How does a nanobody grip a surface that is partly greasy and partly charged? This site, on a DUF3783 domain-containing protein from the Terrabacteria group, combines hydrophobic loop residues with helices carrying acidic and basic side chains. A binder has to cover the greasy parts without stranding charges away from water.

Target sequence: MKAHIVREPRCALLWRFDSSSAGYEAVERAAHACGVKLRLVGNAELGGIVGDLCAGKAAPAFAPLIAVPERPALIVSGLSHQTGELGRFIDLVRESGADLPLRAMVTPTSKGWTLSALLLELNREHDAVSEGGNP

Starting nanobody: QVQLQESGGGLVQAGGSLRLSCAGSGRSISNMDMAWFRQAPGKEREFVSSILSVKGRTVYRDSVKGRFTIARDNAANAVYLQMNSLKPEDTAVYYCAADEVRPPQQYWGQGTQVTVSS

This is the structural model for those sequences.
């Protein structure tokens, strides 16, 4: 099986988090240490397919139709929990103090979604935990 | 190759209701993300509401939450915008739009006028 698996790009997409954000330099160092390429994404990328964005491909040229909440997100591709790579990267990002409340791995399912669809699902999951998790 | 046609606009008094329809032709719009935008004279076009093909999630501009409801009817190949408790500031041309993902393509309707008198 492994010989037939197309390797996913080692990439992290940063939504609503950029070089002016607190902790950005530490996140950049964490990505470098883990061989992860960072990509800053904004409104222009909302119509792009997540897997394509992680591979460095451009989003469609036309303006996106979908508005999404501005809550910052870290979307990670190409790192494995089994090897400890993901855990190492996430720990370094967490230690940076960066405000990245939404975090997700790209999955075979979500890599085919638009960035806007993925972000909306992450926000719904986040809101559902906040609403139902605290008595 | 997809054509979108809006209907249901008109003149209505403040507090009234209208239901906008966006009919797709040429191909099914069921797998597309659909949105309503509006543009008042002298202003930039602004987002109103959307319904995604993924899980049917809906999004609303804050100023219309609780008053407007977007819905998809795949049997009719259409999307609707139910607009309740209309205000003069809702006066605009309303446009239906669709995003197709593969191949990436965007379609726009020609718009329907909504006028809300005070």
């Amino acid at each position: 099986m492994k010989a037939h698996i197309v390797r996913e790009p080692r990439c992290a997409l940063l939504w609503r988090f950029d070089s002016s954000s607190a902790g950005y330099e530490a996140v950049e160092r964490a990505a470098h240490a883990c061989g992860v390429k960072l990509r800053l994404v904004g409104n222009a990328e909302l119509g792009g397919i997540v897997g394509d964005l992680c591979a460095g491909k451009a989003a469609p040229a036309f303006a996106p139709l979908i508005a999404v909440p501005e809550r910052p997100a870290l979307i990670v591709s190409g790192l494995s929990h089994q090897t400890g790579e993901l855990g190492r990267f996430i720990d370094l990002v967490r230690e940076s103090g960066a405000d990245l409340p939404l975090r997700a791995m790209v999955t075979p399912t979500s890599k085919g979604w638009t960035l806007s669809a993925l972000l909306l699902e992450l926000n719904r999951e986040h809101d559902a935990v906040s609403e139902g998790g605290n008595p | 190759q997809v054509q979108l046609q809006e209907s249901g606009g008109g003149l209505v008094q403040a507090g009234g209701s209208l239901r906008l329809s966006c009919a797709g032709s040429g191909r099914s719009i069921s797998n597309m993300d659909m949105a309503w935008f509006r543009q008042a004279p002298g202003k930039e076009r602004e987002f109103v509401s959307s319904i995604l093909s993924v899980k049917g999630r809906t999004v609303y501009r804050d100023s219309v939450k609780g008053r407007f409801t977007i819905a998809r009817d795949n049997a009719a190949n259409a999307v609707y915008l139910q607009m309740n408790s209309l205000k003069p500031e809702d006066t605009a041309v309303y446009y239906c739009a669709a995003d197709e993902v593969r191949p990436p393509q965007q379609y726009w309707g020609q718009g329907t006028q909504v006028t809300v008198s005070s």

Nothing here is measured at the bench; structures and binding effects alike are computed. Numbering runs sequentially along each chain, without an antibody scheme. Each round makes one substitution in the current lead, initially the starting nanobody.

The binder's Ala97, in CDR3, rests against target Leu65. Does changing alanine 97 to serine match, beat or fall short of the starting design?

Prediction: It falls far short. No reliable bound arrangement emerges, possibly because a hydroxyl is costly to bury beside leucine.

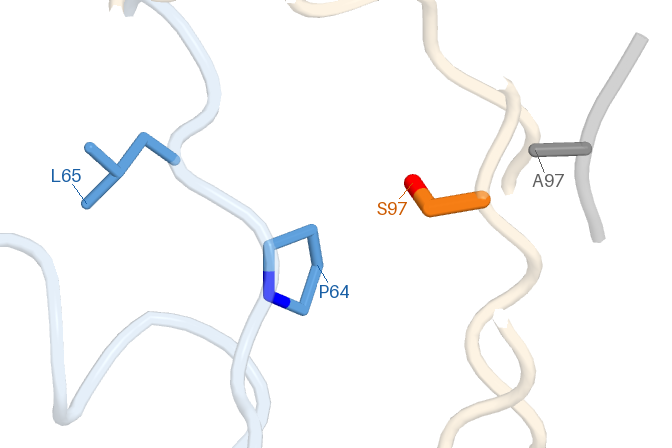
Alanine 97 to serine near target Pro64 and Leu65, with the old side chain gray, the new one orange and target residues blue. In every panel, a dashed line is a polar contact in that particular model; the discussion ignores those that don't recur across predictions.

Asp99, also in CDR3, touches the same target leucine. How does aspartate 99 to glutamine change affinity?

Prediction: It probably raises it, and this variant becomes the current lead. Gln99 keeps target Leu65 and adds Phe62. A longer, neutral side chain likely suits these hydrophobic neighbors better than a carboxylate.

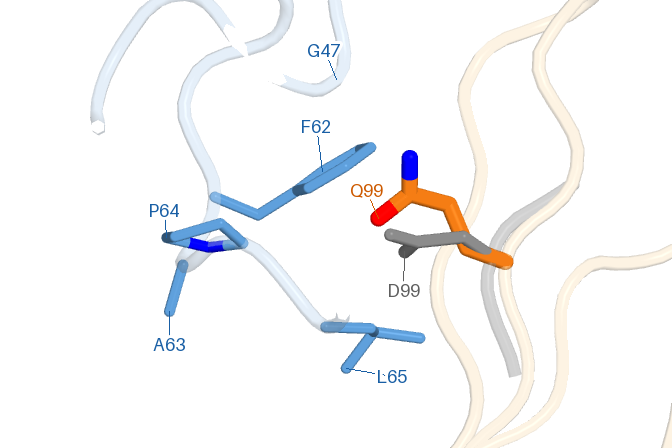
Aspartate 99 to glutamine, with target Phe62 and Leu65.

In CDR1, Asp33 only grazes target Leu65, Ile66 and Thr114. Would aspartate 33 to threonine improve affinity?

Prediction: No, expected affinity drops. Threonine settles against target Ile66, but binder Lys55 loses its packing against target Glu121, which may outweigh the gain.

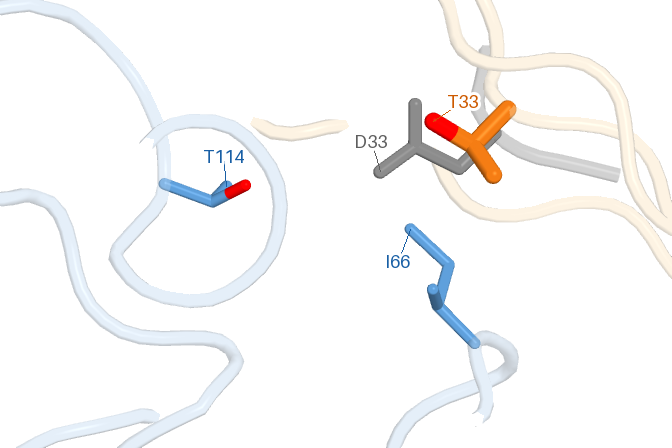
Aspartate 33 to threonine, with target Ile66 and Thr114.

Its CDR1 neighbor Met32 makes no lasting contact with the target. Methionine 32 to phenylalanine: keep or toss?

Prediction: Either, since modelled binding is about the same, and the current lead keeps methionine. Binder Asp33 gains contact with target Ile66, but the ring itself finds no steady partner, which may be why little changes.

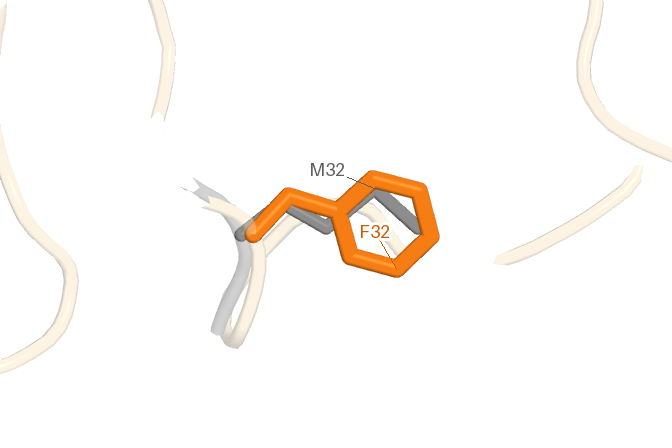
Methionine 32 to phenylalanine, with no target residue close enough to draw.

Arg57, in CDR2, forms a salt bridge with target Glu121 while lying against the like-charged target Arg124. Is arginine 57 to lysine likely to make the binder stickier?

Prediction: No, likely far less sticky. Lysine lies against Glu121 and keeps both the bridge and the nearby repulsion, while binder Trp108 loses target Leu65. These shifts hardly explain so large a drop.

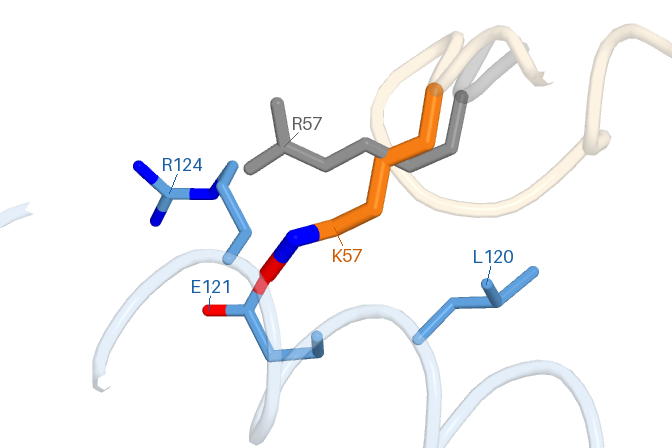
Arginine 57 to lysine, with target Leu120, Glu121 and Arg124.

Back in CDR3, Gln99 contacts target Phe62 and Leu65. Does glutamine 99 to lysine leave affinity intact?

Prediction: No, computed affinity drops sharply, and no convincing complex forms. With glutamine ahead of both aspartate and lysine, this spot appears to disfavor charge of either sign.

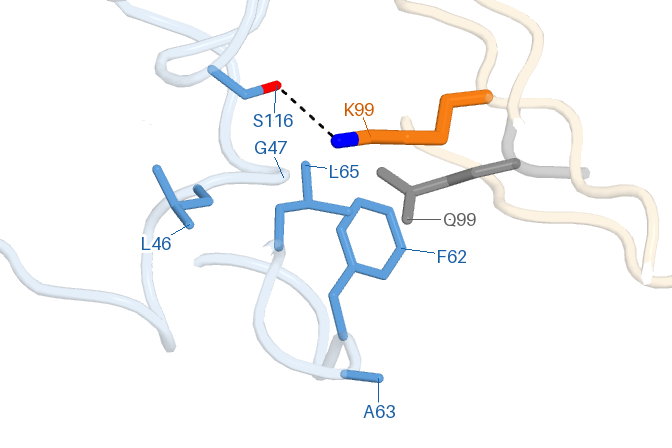
Glutamine 99 to lysine, with target Phe62, Ala63 and Leu65.

CDR3's Pro104 nestles against target Pro60 and Phe62. Does proline 104 to tryptophan equal, exceed or trail the current lead's binding?

Prediction: It trails by a wide margin. The binder cannot be placed with confidence, perhaps because the bulky indole does not fit where proline's compact ring does.

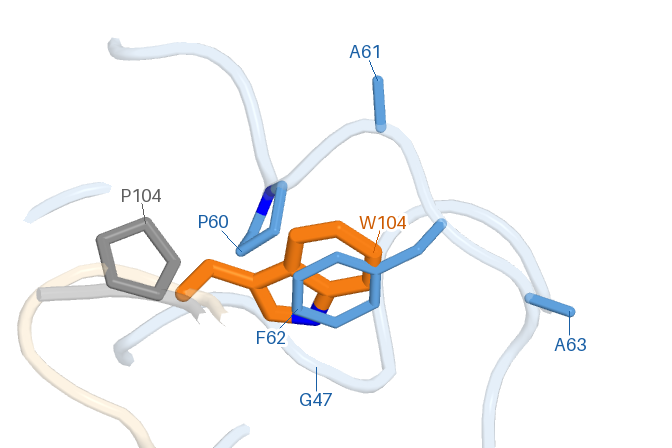
Proline 104 to tryptophan, overlaid on the earlier design's pose, with target Pro60 and Phe62.

Leu52, in CDR2, sits among target Ile66, Ala117 and Leu120. What does leucine 52 to glutamine do to affinity?

Prediction: It probably lowers it. Glutamine reaches the same residues, and binder Asp33 picks up target Ile66, but a polar amide is presumably a poorer match for this hydrocarbon patch.

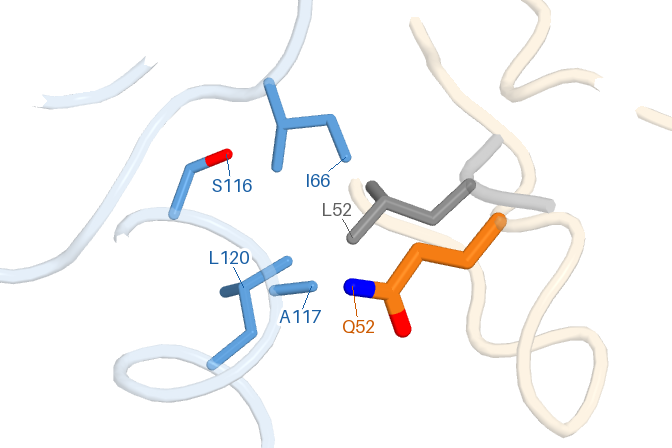
Leucine 52 to glutamine, with target Ile66, Ala117 and Leu120.

CDR1's Ala35 touches target Leu65. Can alanine 35 to aspartate improve affinity?

Prediction: No, modelled affinity falls steeply, with no dependable binding geometry. Pressing a carboxylate against leucine likely strips away its water with nothing offered in return.

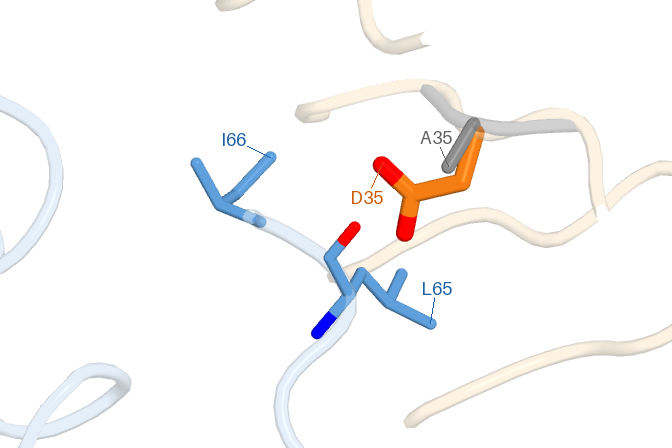
Alanine 35 to aspartate, overlaid on the earlier design's pose, with target Leu65 and Ile66.

Val59, in CDR2, leans on target Leu120. Is valine 59 to alanine one to keep or toss?

Prediction: Toss; computed binding is much worse. Alanine makes no steady contact, and packing is also lost between binder Val54 and target Ala117, and binder Lys55 and target Glu121. Valine's bulk may help seat the whole loop.

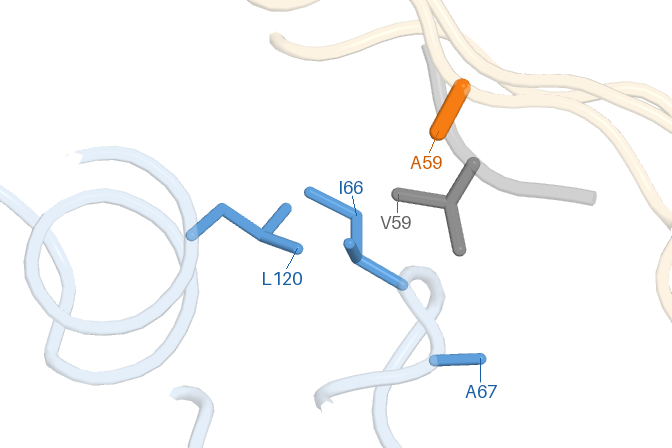
Valine 59 to alanine, with target Ile66, Ala67 and Leu120.

Ser50, in the same binder loop, just brushes target Leu65 and Ile66. Should serine 50 to arginine make the nanobody stickier?

Prediction: No, likely much less sticky. No clear docking emerges, suggesting that a long, charged side chain is hard to accommodate beside these hydrophobic residues.

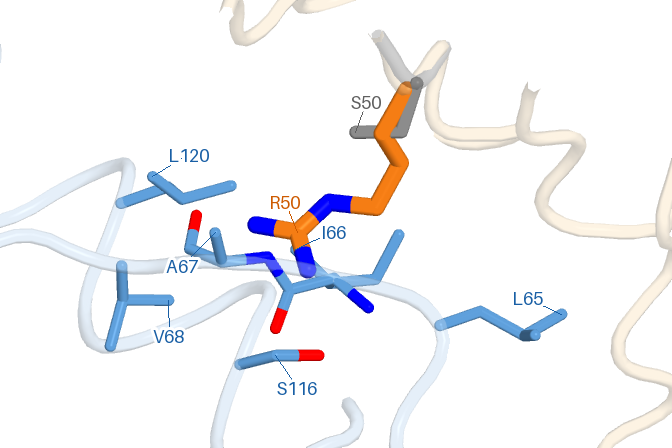
Serine 50 to arginine, overlaid on the earlier design's pose, with target Leu65, Ile66 and Leu120.

Binder Arg57 pairs with target Glu121 and lies against Arg124. Does affinity survive changing arginine 57 to glycine?

Prediction: No, it is expected to drop. Glycine loses the bridge and only skims Arg124, while binder Lys55 and Trp108 lose their packing against target Glu121 and Leu65, respectively. Removing the repulsion apparently cannot pay for removing the side chain.

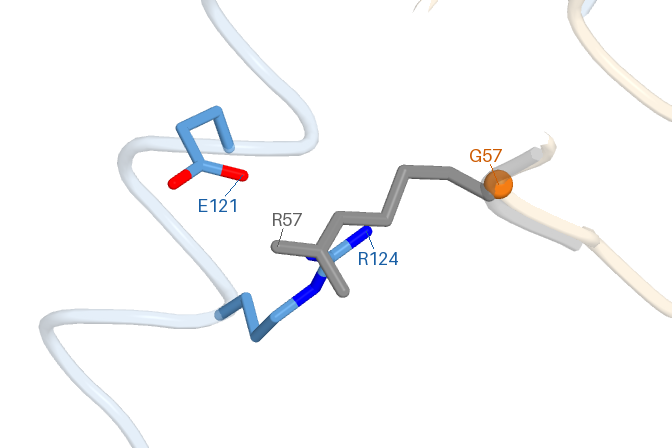
Arginine 57 to glycine, with target Glu121 and Arg124.

In CDR3, Arg102 makes a salt bridge with target Asp52. Does arginine 102 to leucine retain, surpass or fall short of the current lead's binding?

Prediction: It falls well short, with no trustworthy bound structure. Leucine cannot pair with aspartate, so the bridge may be an important anchor.

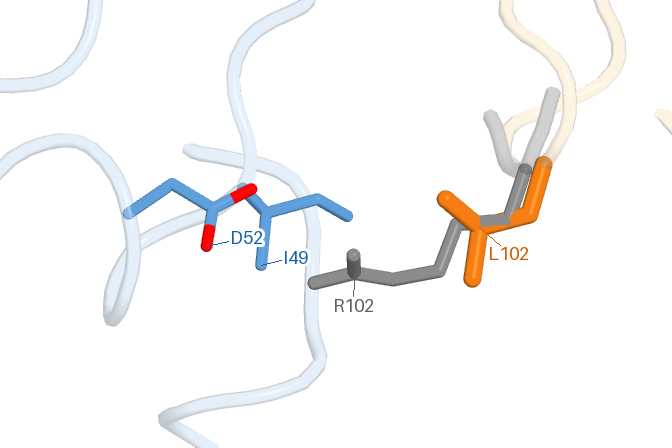
Arginine 102 to leucine, with target Ile49 and Asp52.

CDR2's Lys55 lies along target Glu121 and pairs with its charge. How does lysine 55 to asparagine affect affinity?

Prediction: It probably lowers it. A hydrogen bond replaces the salt bridge, and binder Val54 loses target Ala117. The shorter, neutral amide seems a weaker partner for glutamate.

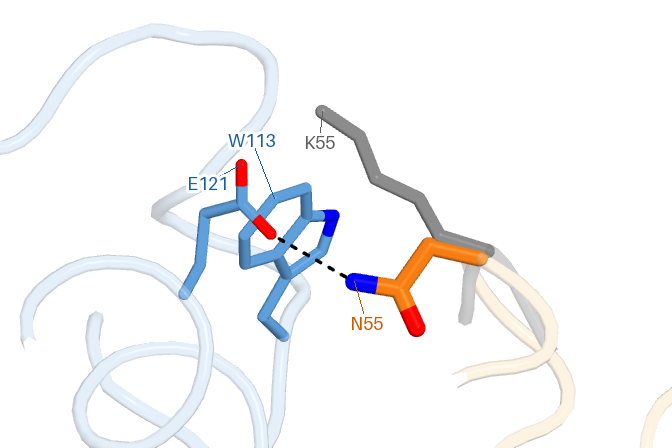
Lysine 55 to asparagine, with target Trp113 and Glu121.

Gln105, in CDR3, has only glancing contact with target Phe62. Would glutamine 105 to phenylalanine improve affinity?

Prediction: No, computed affinity drops heavily. The complex is too uncertain for its contacts to show why.

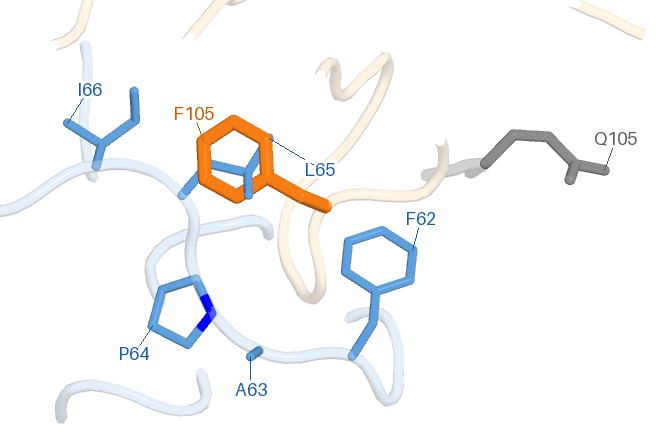
Glutamine 105 to phenylalanine, with target Phe62, Pro64 and Leu65.

Next door, binder Pro104 meets target Pro60 and Phe62. Proline 104 to valine: keep or toss?

Prediction: Toss; modelled binding worsens. Valine holds both contacts, but binder Gln99 loses target Phe62. Since tryptophan also fares poorly, proline's compact, rigid ring may be shaping CDR3.

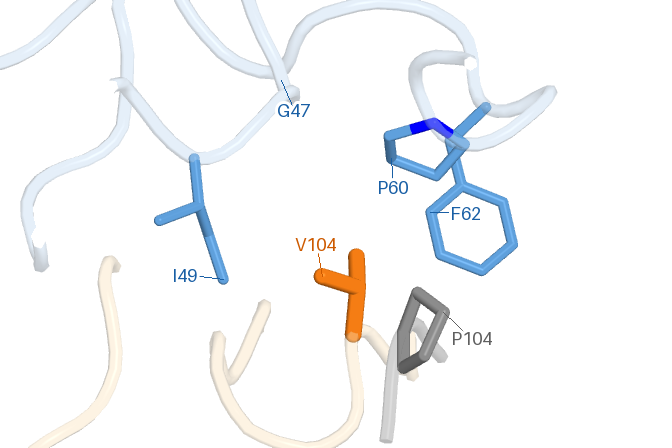
Proline 104 to valine, with target Pro60 and Phe62.

Binder Arg57 is attracted by target Glu121 and repelled by the Arg124 it touches. Is arginine 57 to methionine likely to make the binder stickier?

Prediction: Yes, likely stickier, and this becomes the current lead. Methionine lies across target Ala117, Leu120, Glu121 and Arg124, and binder Asp33 gains target Ile66. A long, neutral side chain plausibly avoids the repulsion that arginine and lysine face while supplying the packing that glycine lacks.

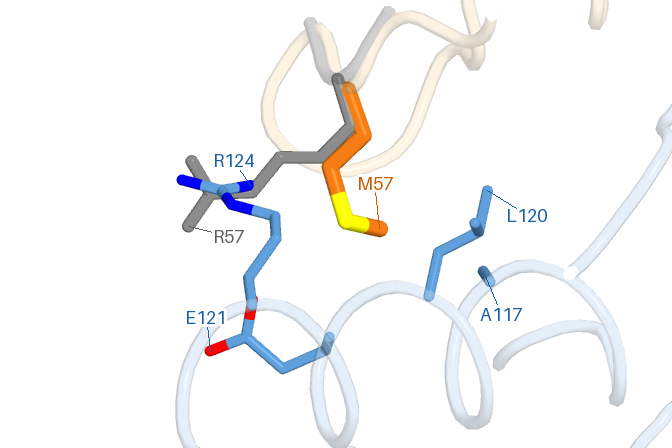
Arginine 57 to methionine, with target Ala117, Leu120, Glu121 and Arg124.

The best design overall carries aspartate 99 to glutamine and arginine 57 to methionine. It is predicted to bind far better than the starting nanobody, though confidence in its interface is moderate.

Final nanobody: QVQLQESGGGLVQAGGSLRLSCAGSGRSISNMDMAWFRQAPGKEREFVSSILSVKGMTVYRDSVKGRFTIARDNAANAVYLQMNSLKPEDTAVYYCAAQEVRPPQQYWGQGTQVTVSS

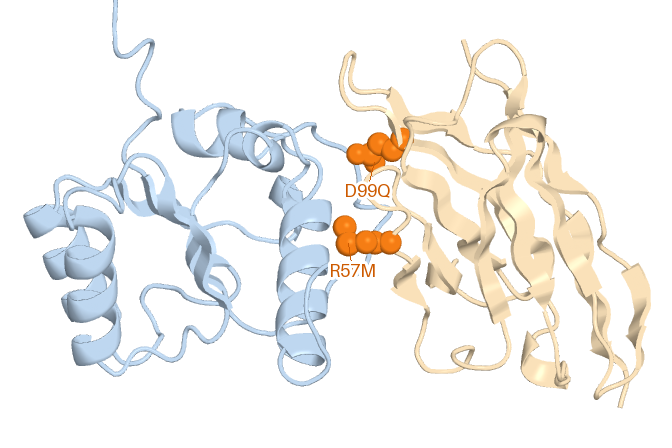
The final complex, with the target pale blue, the binder pale orange and the changed side chains, Met57 and Gln99, as orange spheres.

So what does this target want? Around its Leu65, the predictions favor an uncharged enclosure: the binder's small Ala35 and Ala97, its framework aromatics Phe37 and Trp108, and Gln99 and Gln106, which also reach target Phe62. The aromatics and Gln106 are never varied, so their roles rest on contacts alone. Nearby, proline is the preferred residue of those tried at binder position 104.

Around the target's Ala117 and Leu120, the predictions favor substantial hydrophobic side chains, supplied by binder Leu52, Met57 and Val59. Positive charge is favored where it has an acidic partner and no like charge beside it, as in binder Lys55 with target Glu121 and binder Arg102 with target Asp52.

The same predictions argue against adding charge near target Leu65, making binder positions 52 or 97 polar, trimming 57 or 59, and putting bulky side chains at 50, 104 or 105.